Researcher: This site asks a binder to pair with an exposed strand edge and cover hydrophobic side chains while accommodating nearby charges. The target is Paraglomus protein 6262_t:CDS:1, possibly just one domain of it.

Target sequence: MTVIHVDYGLQCELDNINNSSTSDALIQKSDANETAINETLSEAIELKNSIPGILRYSAGSNFSKRGQGFTHGLVVEFEGKQELEAYSGHPIHVQYKQNYIAKYVEDIIAFDMEL

Starting minibinder: MSEKELLEEFHQEFMKYHNKHSKELKKIAKGAYQFNLELRPSKDKYRLVLAVKDDDNEVRARESVEASADTSLEELKKILEKMFEIIKEEIKKQ

Predicted starting complex, target first:
Amino acid sequence: MTVIHVDYGLQCELDNINNSSTSDALIQKSDANETAINETLSEAIELKNSIPGILRYSAGSNFSKRGQGFTHGLVVEFEGKQELEAYSGHPIHVQYKQNYIAKYVEDIIAFDMEL
Amino acid sequence: MSEKELLEEFHQEFMKYHNKHSKELKKIAKGAYQFNLELRPSKDKYRLVLAVKDDDNEVRARESVEASADTSLEELKKILEKMFEIIKEEIKKQ
């Protein structure tokens, strides 16, 4: 069993990530409340309903000491490389980032794998 | 080291190097940045692409390096550090 552990409170096994994926690590702003960050995660998961080509969308808080200070994570698995690229610039995804990430997240990084 | 273990450690180094550089980049860029590290493994190569995007999702800087599949973790860490330095200098020119 081979796993790329996106330990933003979520573990994805590599056997279950056999397609292109992106993993976002984020640090919530110090003044963001729990409700705001939970909405940020739940609204991210809802993107699966609006953006084609998403096979799996997981989000959660970091329960690992290996998180390097990042507090939450999002892991998205796509049907293929083209779907990952389309998601990256999709208007609904961009609007989600402006409405939630820009307001409640201090830092965010993305780690993309194109399989 | 297995491929899984290597990728996990490389991701850890990516997070660490981001944390090292993020304050300076935010100051230079006058905004929030997203670092995207793209990793394209194959049987004999890794292609590493480091990109920095601004609040409007525009790519401000991009660096790409190919490394052989037998490249050690230590050498990959050195490559990553160089990529961050190049990205930082590229942002400064803007």
């Amino acid at each position: 069993m081979t796993v790329i552990h996106v330990d933003y409170g979520l573990q994805c096994e590599l056997d279950n990530i056999n397609n292109s994926s992106t993993s976002d690590a984020l640090i919530q702003k110090s003044d963001a409340n729990e409700t705001a960050i939970n909405e940020t995660l739940s609204e991210a998961i809802e993107l699966k309903n609006s953006i084609p080509g998403i096979l799996r969308y997981s989000a959660g808080s970091n329960f690992s000491k290996r998180g390097q200070g990042f507090t939450h994570g999002l892991v998205v698995e796509f049907e293929g490389k083209q779907e990952l690229e389309a998601y990256s610039g999709h208007p609904i995804h961009v609007q989600y980032k402006q409405n939630y990430i820009a307001k409640y997240v201090e830092d965010i990084i993305a780690f993309d794998m194109e399989l | 080291m297995s491929e899984k273990e290597l990728l996990e450690e490389f991701h850890q180094e990516f997070m660490k190097y981001h944390n090292k550089h993020s304050k300076e980049l935010k100051k230079i860029a006058k905004g929030a940045y997203q670092f995207n590290l793209e990793l394209r493994p194959s049987k004999d190569k890794y292609r590493l692409v480091l990109a920095v995007k601004d609040d409007d999702n525009e790519v401000r800087a991009r660096e790409s390096v190919e490394a052989s599949a037998d490249t050690s973790l230590e050498e990959l860490k050195k490559i990553l550090e160089k990529m961050f330095e190049i990205i930082k200098e590229e942002i400064k020119k803007q």

Modeller: The structures are computed, so every effect on binding is a prediction rather than a measurement.

Researcher: In the binder's first helix, Glu8 rests against target His5 and Glu9 forms a salt bridge with target Arg66. Is binding lost with E8Q and E9P?

Modeller: Yes, predicted binding declines sharply, and no reliable pose emerges. Proline probably disrupts the helix besides removing the charge, though Gln8 may contribute.

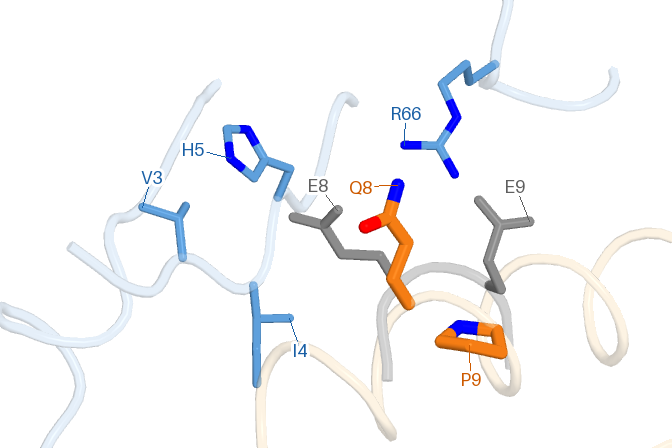
E8Q and E9P overlaid on the earlier pose near target His5 and Arg66, with old side chains gray, new ones orange and target residues blue. Dashes in these pictures mark polar contacts in a single prediction; the text counts only contacts that most of the models share.

Researcher: Binder Leu37, in the first strand, makes backbone hydrogen bonds with target Ala110 and Asp112 and touches Phe111. Does L37N with E8W retain, exceed or fall short of the starting design's binding?

Modeller: It is predicted to fall far short, with no dependable placement. Polar asparagine may suit target Phe111 poorly, or tryptophan may crowd the interface.

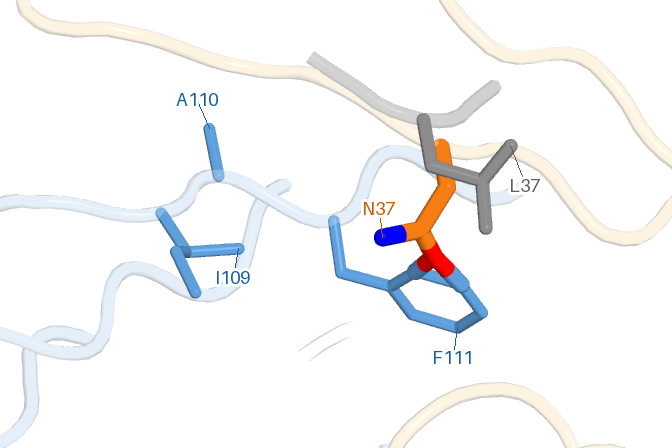
L37N beside target Ile109, Ala110 and Phe111.

Researcher: Binder Phe14, on the helix, contacts target Ile109 and Phe111. Binder Leu39 touches target Phe111 and pairs with the Asp112 and Glu114 backbone. Would F14L and L39V hurt binding?

Modeller: Yes, they're predicted to hurt. The pose is uncertain, but two smaller side chains may leave the hydrophobic patch underfilled.

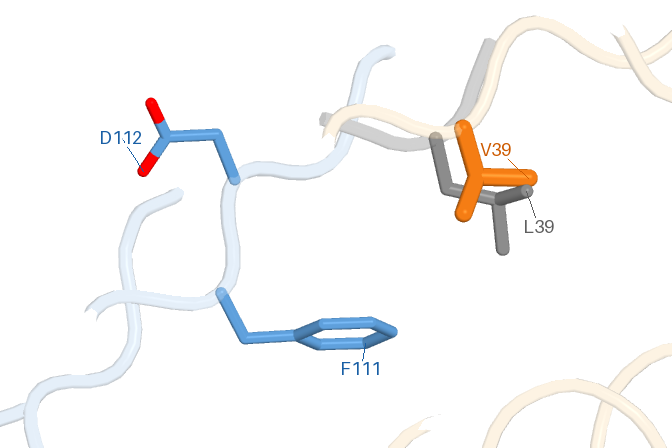
L39V beside target Phe111 and Asp112.

Researcher: On the binder strand, Asn36 touches target Ala110 and Arg40 forms a salt bridge with target Glu114. Can N36Q with R40K be regarded as beneficial?

Modeller: Yes, the pair is predicted to help and becomes the baseline, the best design so far. Lys40 keeps the bridge, while Gln36 adds a hydrogen bond to target Asp112, plausibly through its longer reach.

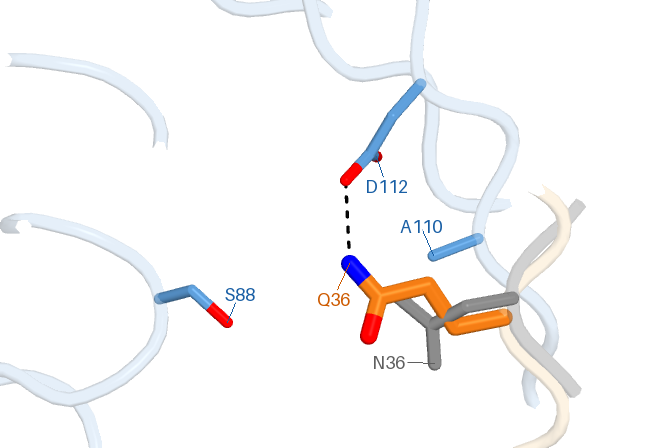
N36Q near target Ser88, Ala110 and Asp112.

Researcher: The binder helix's Lys26 pairs with target Glu106 and Asp107. Is binding lost with K26F, F14Q and the reversion Q36N?

Modeller: Yes, modelled binding drops steeply, leaving no trustworthy pose. This step probably sacrifices charge pairing, hydrophobic packing and the new hydrogen bond together.

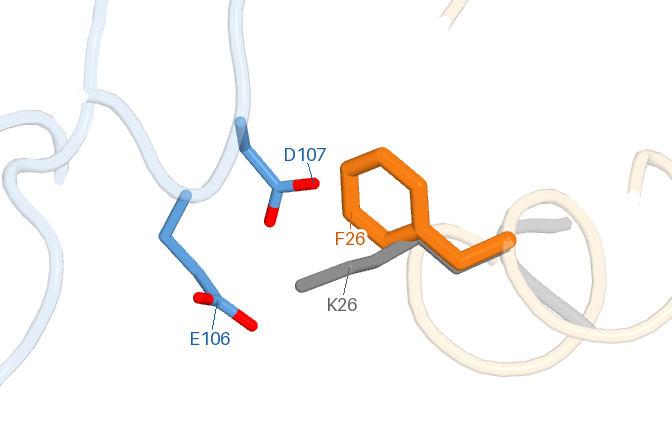
K26F overlaid on the earlier pose near target Glu106 and Asp107.

Researcher: Binder loop residue Asp55 hydrogen-bonds through its backbone to target Gln98. Does D55E with K26L retain, exceed or fall short of baseline binding?

Modeller: It falls far short in the predictions, without a settled pose. Leucine cannot replace lysine's salt bridges, a likely cause, although the loop substitution may matter too.

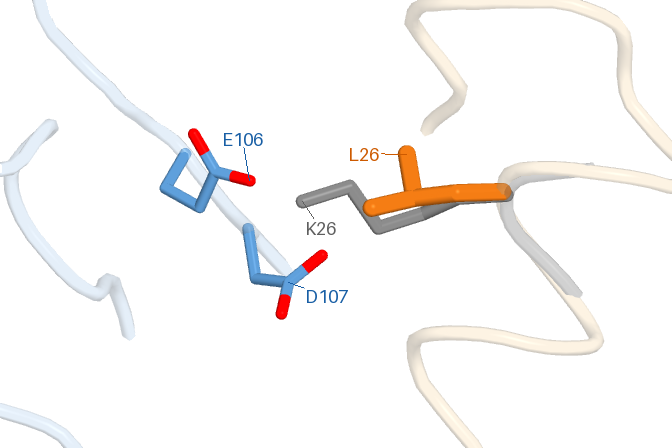
K26L overlaid on the earlier pose near target Glu106 and Asp107.

Researcher: Binder Lys4 now touches target Leu14, binder Leu39 still meets target Phe111, and Lys77, in the binder's second helix, has no consistent contact. Would K4M, L39V and K77V hurt?

Modeller: No, they should help greatly, and all three enter the baseline. Met4 lies against target Met113 and Leu115. Val39 keeps its contacts and restores backbone pairing with target Glu114. Better hydrophobic coverage may explain the gain, but no substitution is isolated.

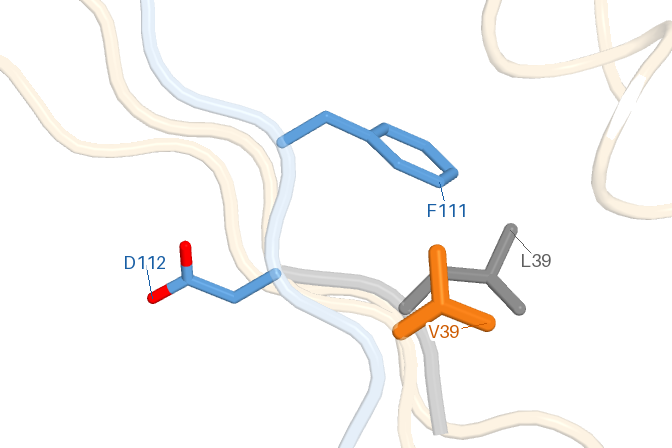
L39V near target Phe111 and Asp112.

Researcher: Binder Lys26 still pairs with the target's acids, and binder Leu37 covers target Phe111. Can K26Y with L37W be considered beneficial?

Modeller: No, it is predicted to be highly detrimental, with no reliable pose. Tyrosine removes the charge, and tryptophan may be too bulky for strand pairing.

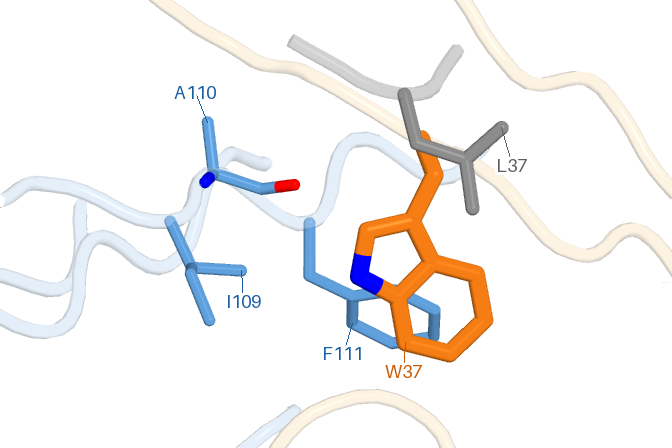
L37W beside target Ile109, Ala110 and Phe111.

Researcher: At opposite ends of the binder strand, Gln34 touches target Ile108 and Ile109, and Pro41 touches target Leu115. Is binding lost with Q34K, P41L and F14L?

Modeller: Yes, computed binding declines severely, and the placement is uncertain. Lys34 may repel target Lys97, while either leucine could disturb packing.

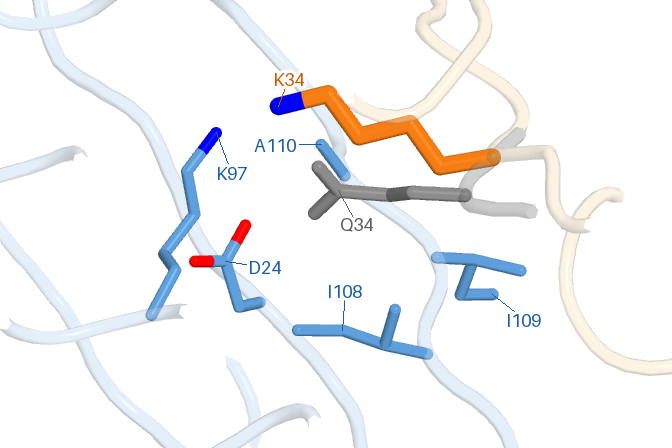
Q34K near target Asp24, Lys97 and Ile108.

Researcher: Binder loop residue Asn57 touches target Val94 and hydrogen-bonds to target Lys97 and the Ser88 backbone. Does N57S with F14Y match, exceed or fall short of the baseline?

Modeller: Predicted binding falls far short. Ser57 keeps only the Lys97 bond, while Tyr14 retains its packing and bonds to the target's Ala110 backbone. Lost loop contacts or a hydroxyl intruding beside the paired strands could be responsible.

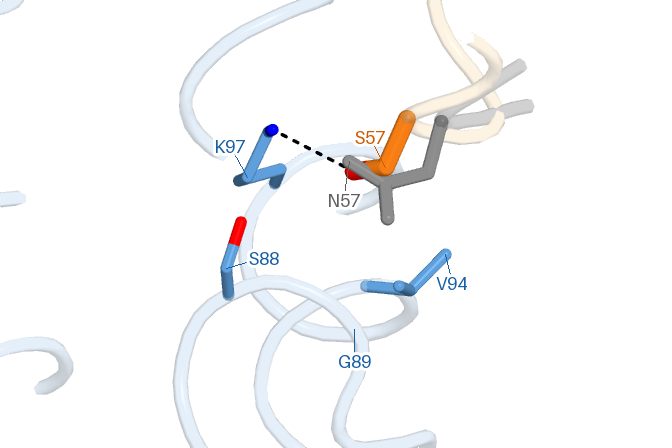
N57S near target Ser88, Val94 and Lys97.

Researcher: Binder Gln12, on the helix, hydrogen-bonds to target Gln68 and the Arg66 backbone. Binder Phe35 pairs with the target's Ala110 backbone. Would Q12N and F35P hurt?

Modeller: Yes, they're expected to hurt badly. Asn12 only grazes those partners, probably because it is shorter. Pro35 keeps the backbone bond and touches target Ile109, but may strain the strand.

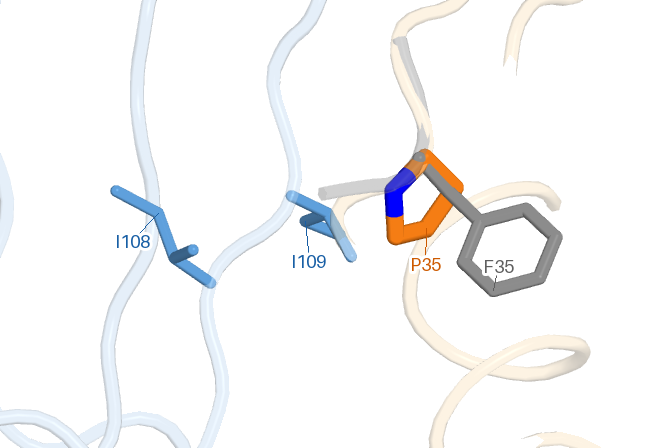
F35P beside target Ile108 and Ile109.

Researcher: Binder Phe14 and Leu37 both lie against target Phe111. Can F14N with L37Y be regarded as beneficial?

Modeller: No, the predicted effect is strongly detrimental, with no dependable pose. Both bring polar groups to a hydrophobic patch and likely spoil its fit.

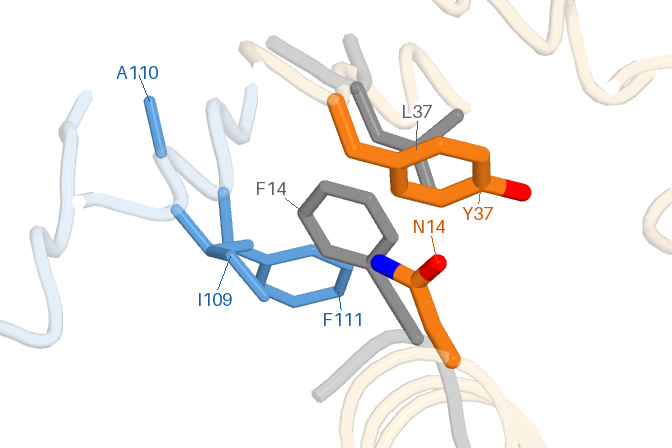
L37Y and F14N around target Ile109, Ala110 and Phe111.

Researcher: Binder Met4 contacts target Met113 and Leu115. Further along that helix, His11 touches target Phe111 and hydrogen-bonds to target Tyr8. Is binding lost with M4L and H11V?

Modeller: Yes, predicted binding falls sharply. Leu4 shifts to target Ile4, and Val11 meets target Val6 and Phe111. Losing methionine's contacts and histidine's hydrogen bond may outweigh that packing.

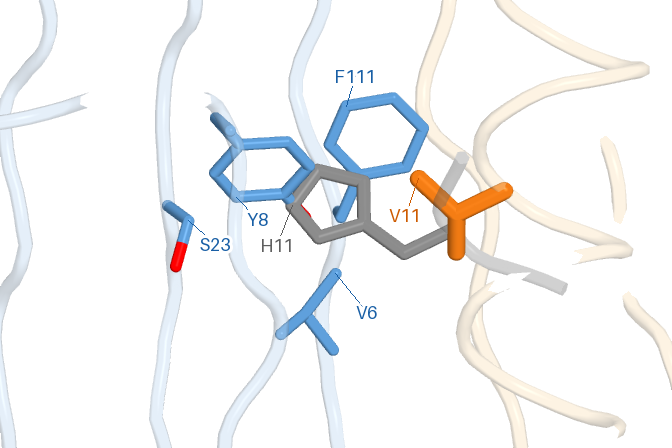
H11V among target Val6, Tyr8, Ser23 and Phe111.

Researcher: Binder Asn19, on the helix, bonds to the target's Gln68 backbone, and binder Gln34 touches target Ile108 and Ile109. Does N19T with Q34E retain, exceed or fall short of baseline binding?

Modeller: It is predicted to exceed it, and both are carried forward. Thr19 preserves the hydrogen bond. Glu34 forms a salt bridge with target Lys97, which may outweigh repulsion from nearby target Asp24.

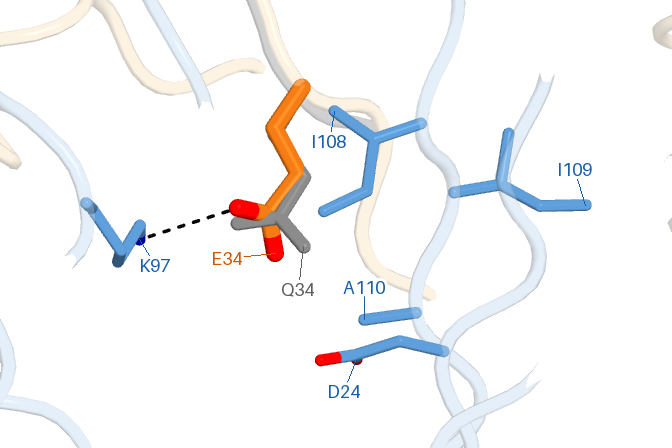
Q34E near target Asp24, Lys97 and Ile108.

Researcher: On the binder helix, Leu7 touches target Met113 and His11 now contacts just target Phe111. Would L7Y and H11F hurt?

Modeller: Yes, they're predicted to hurt. Tyr7 reaches target Phe111 and Met113, and Phe11 meets target Ser23, Ile109 and Phe111. However, binder Phe14 loses Phe111, suggesting that the rings compete for space.

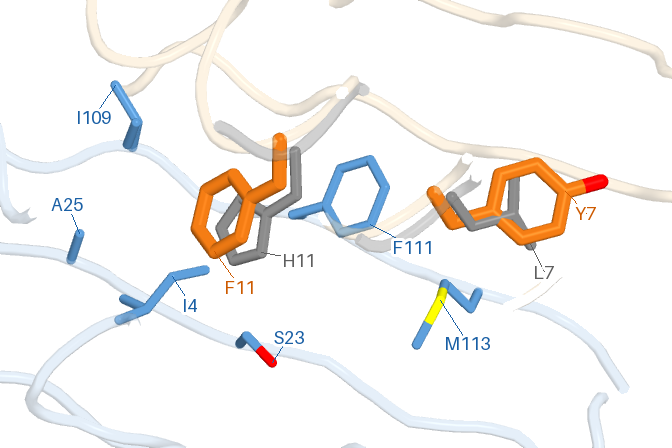
H11F and L7Y near target Ser23, Ile109, Phe111 and Met113.

Researcher: Binder Asn57 still contacts target Ser88, Val94 and Lys97. Can N57D together with L7Y and H11F be considered beneficial?

Modeller: No, predicted binding is far below the baseline, a larger loss than without N57D. Asp57 gains a salt bridge to target Lys97 but loses the Ser88 backbone bond, probably because aspartate lacks asparagine's hydrogen-bond donor.

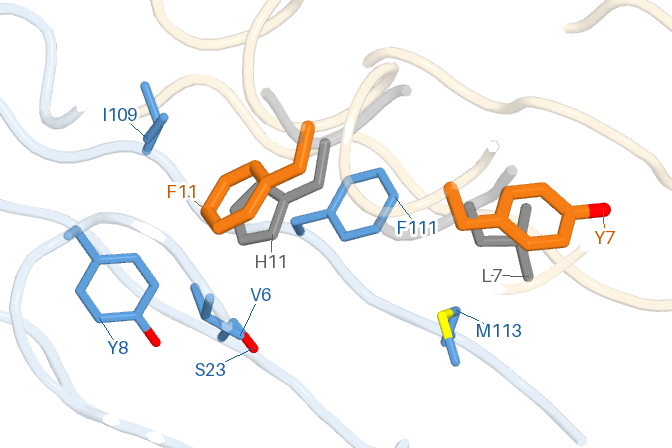
H11F and L7Y near target Val6, Tyr8, Phe111 and Met113.

Researcher: Which design comes out best?

Modeller: The one carrying K4M, N19T, Q34E, N36Q, L39V, R40K and K77V. It has a confidently modelled interface and is predicted to bind far better than the start.

Final sequence: MSEMELLEEFHQEFMKYHTKHSKELKKIAKGAYEFQLEVKPSKDKYRLVLAVKDDDNEVRARESVEASADTSLEELVKILEKMFEIIKEEIKKQ

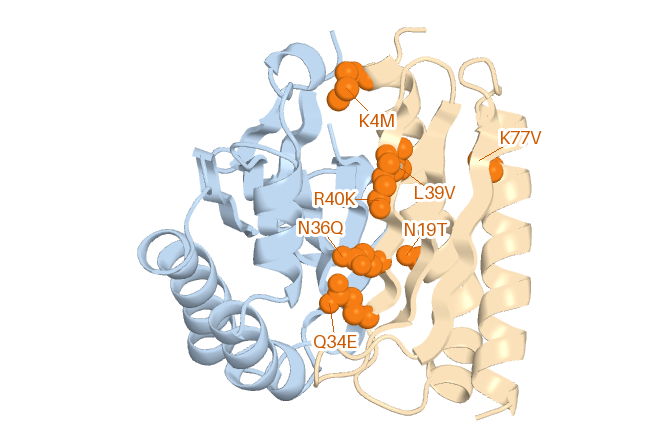
The final complex, with the target pale blue, the binder pale orange and side chains that differ from the start as orange spheres.

Researcher: What does this target want from a binder?

Modeller: The predictions favor a strand whose positions 35, 37 and 39 pair with target Ala110, Asp112 and Glu114. Binder Phe14, Leu37 and Val39 supply fitted hydrophobic packing around target Phe111, with flexible Met4 against target Met113.

Around that core, they favor a positive charge at binder position 26, a negative one at 34, histidine at 11, long amides at 12 and 36, and asparagine at 57. They disfavor new prolines in the helix or paired strand, polar replacements at 14 and 37, and extra aromatic bulk near target Phe111. Because the substitutions come in groups, most of these individual preferences remain inferences.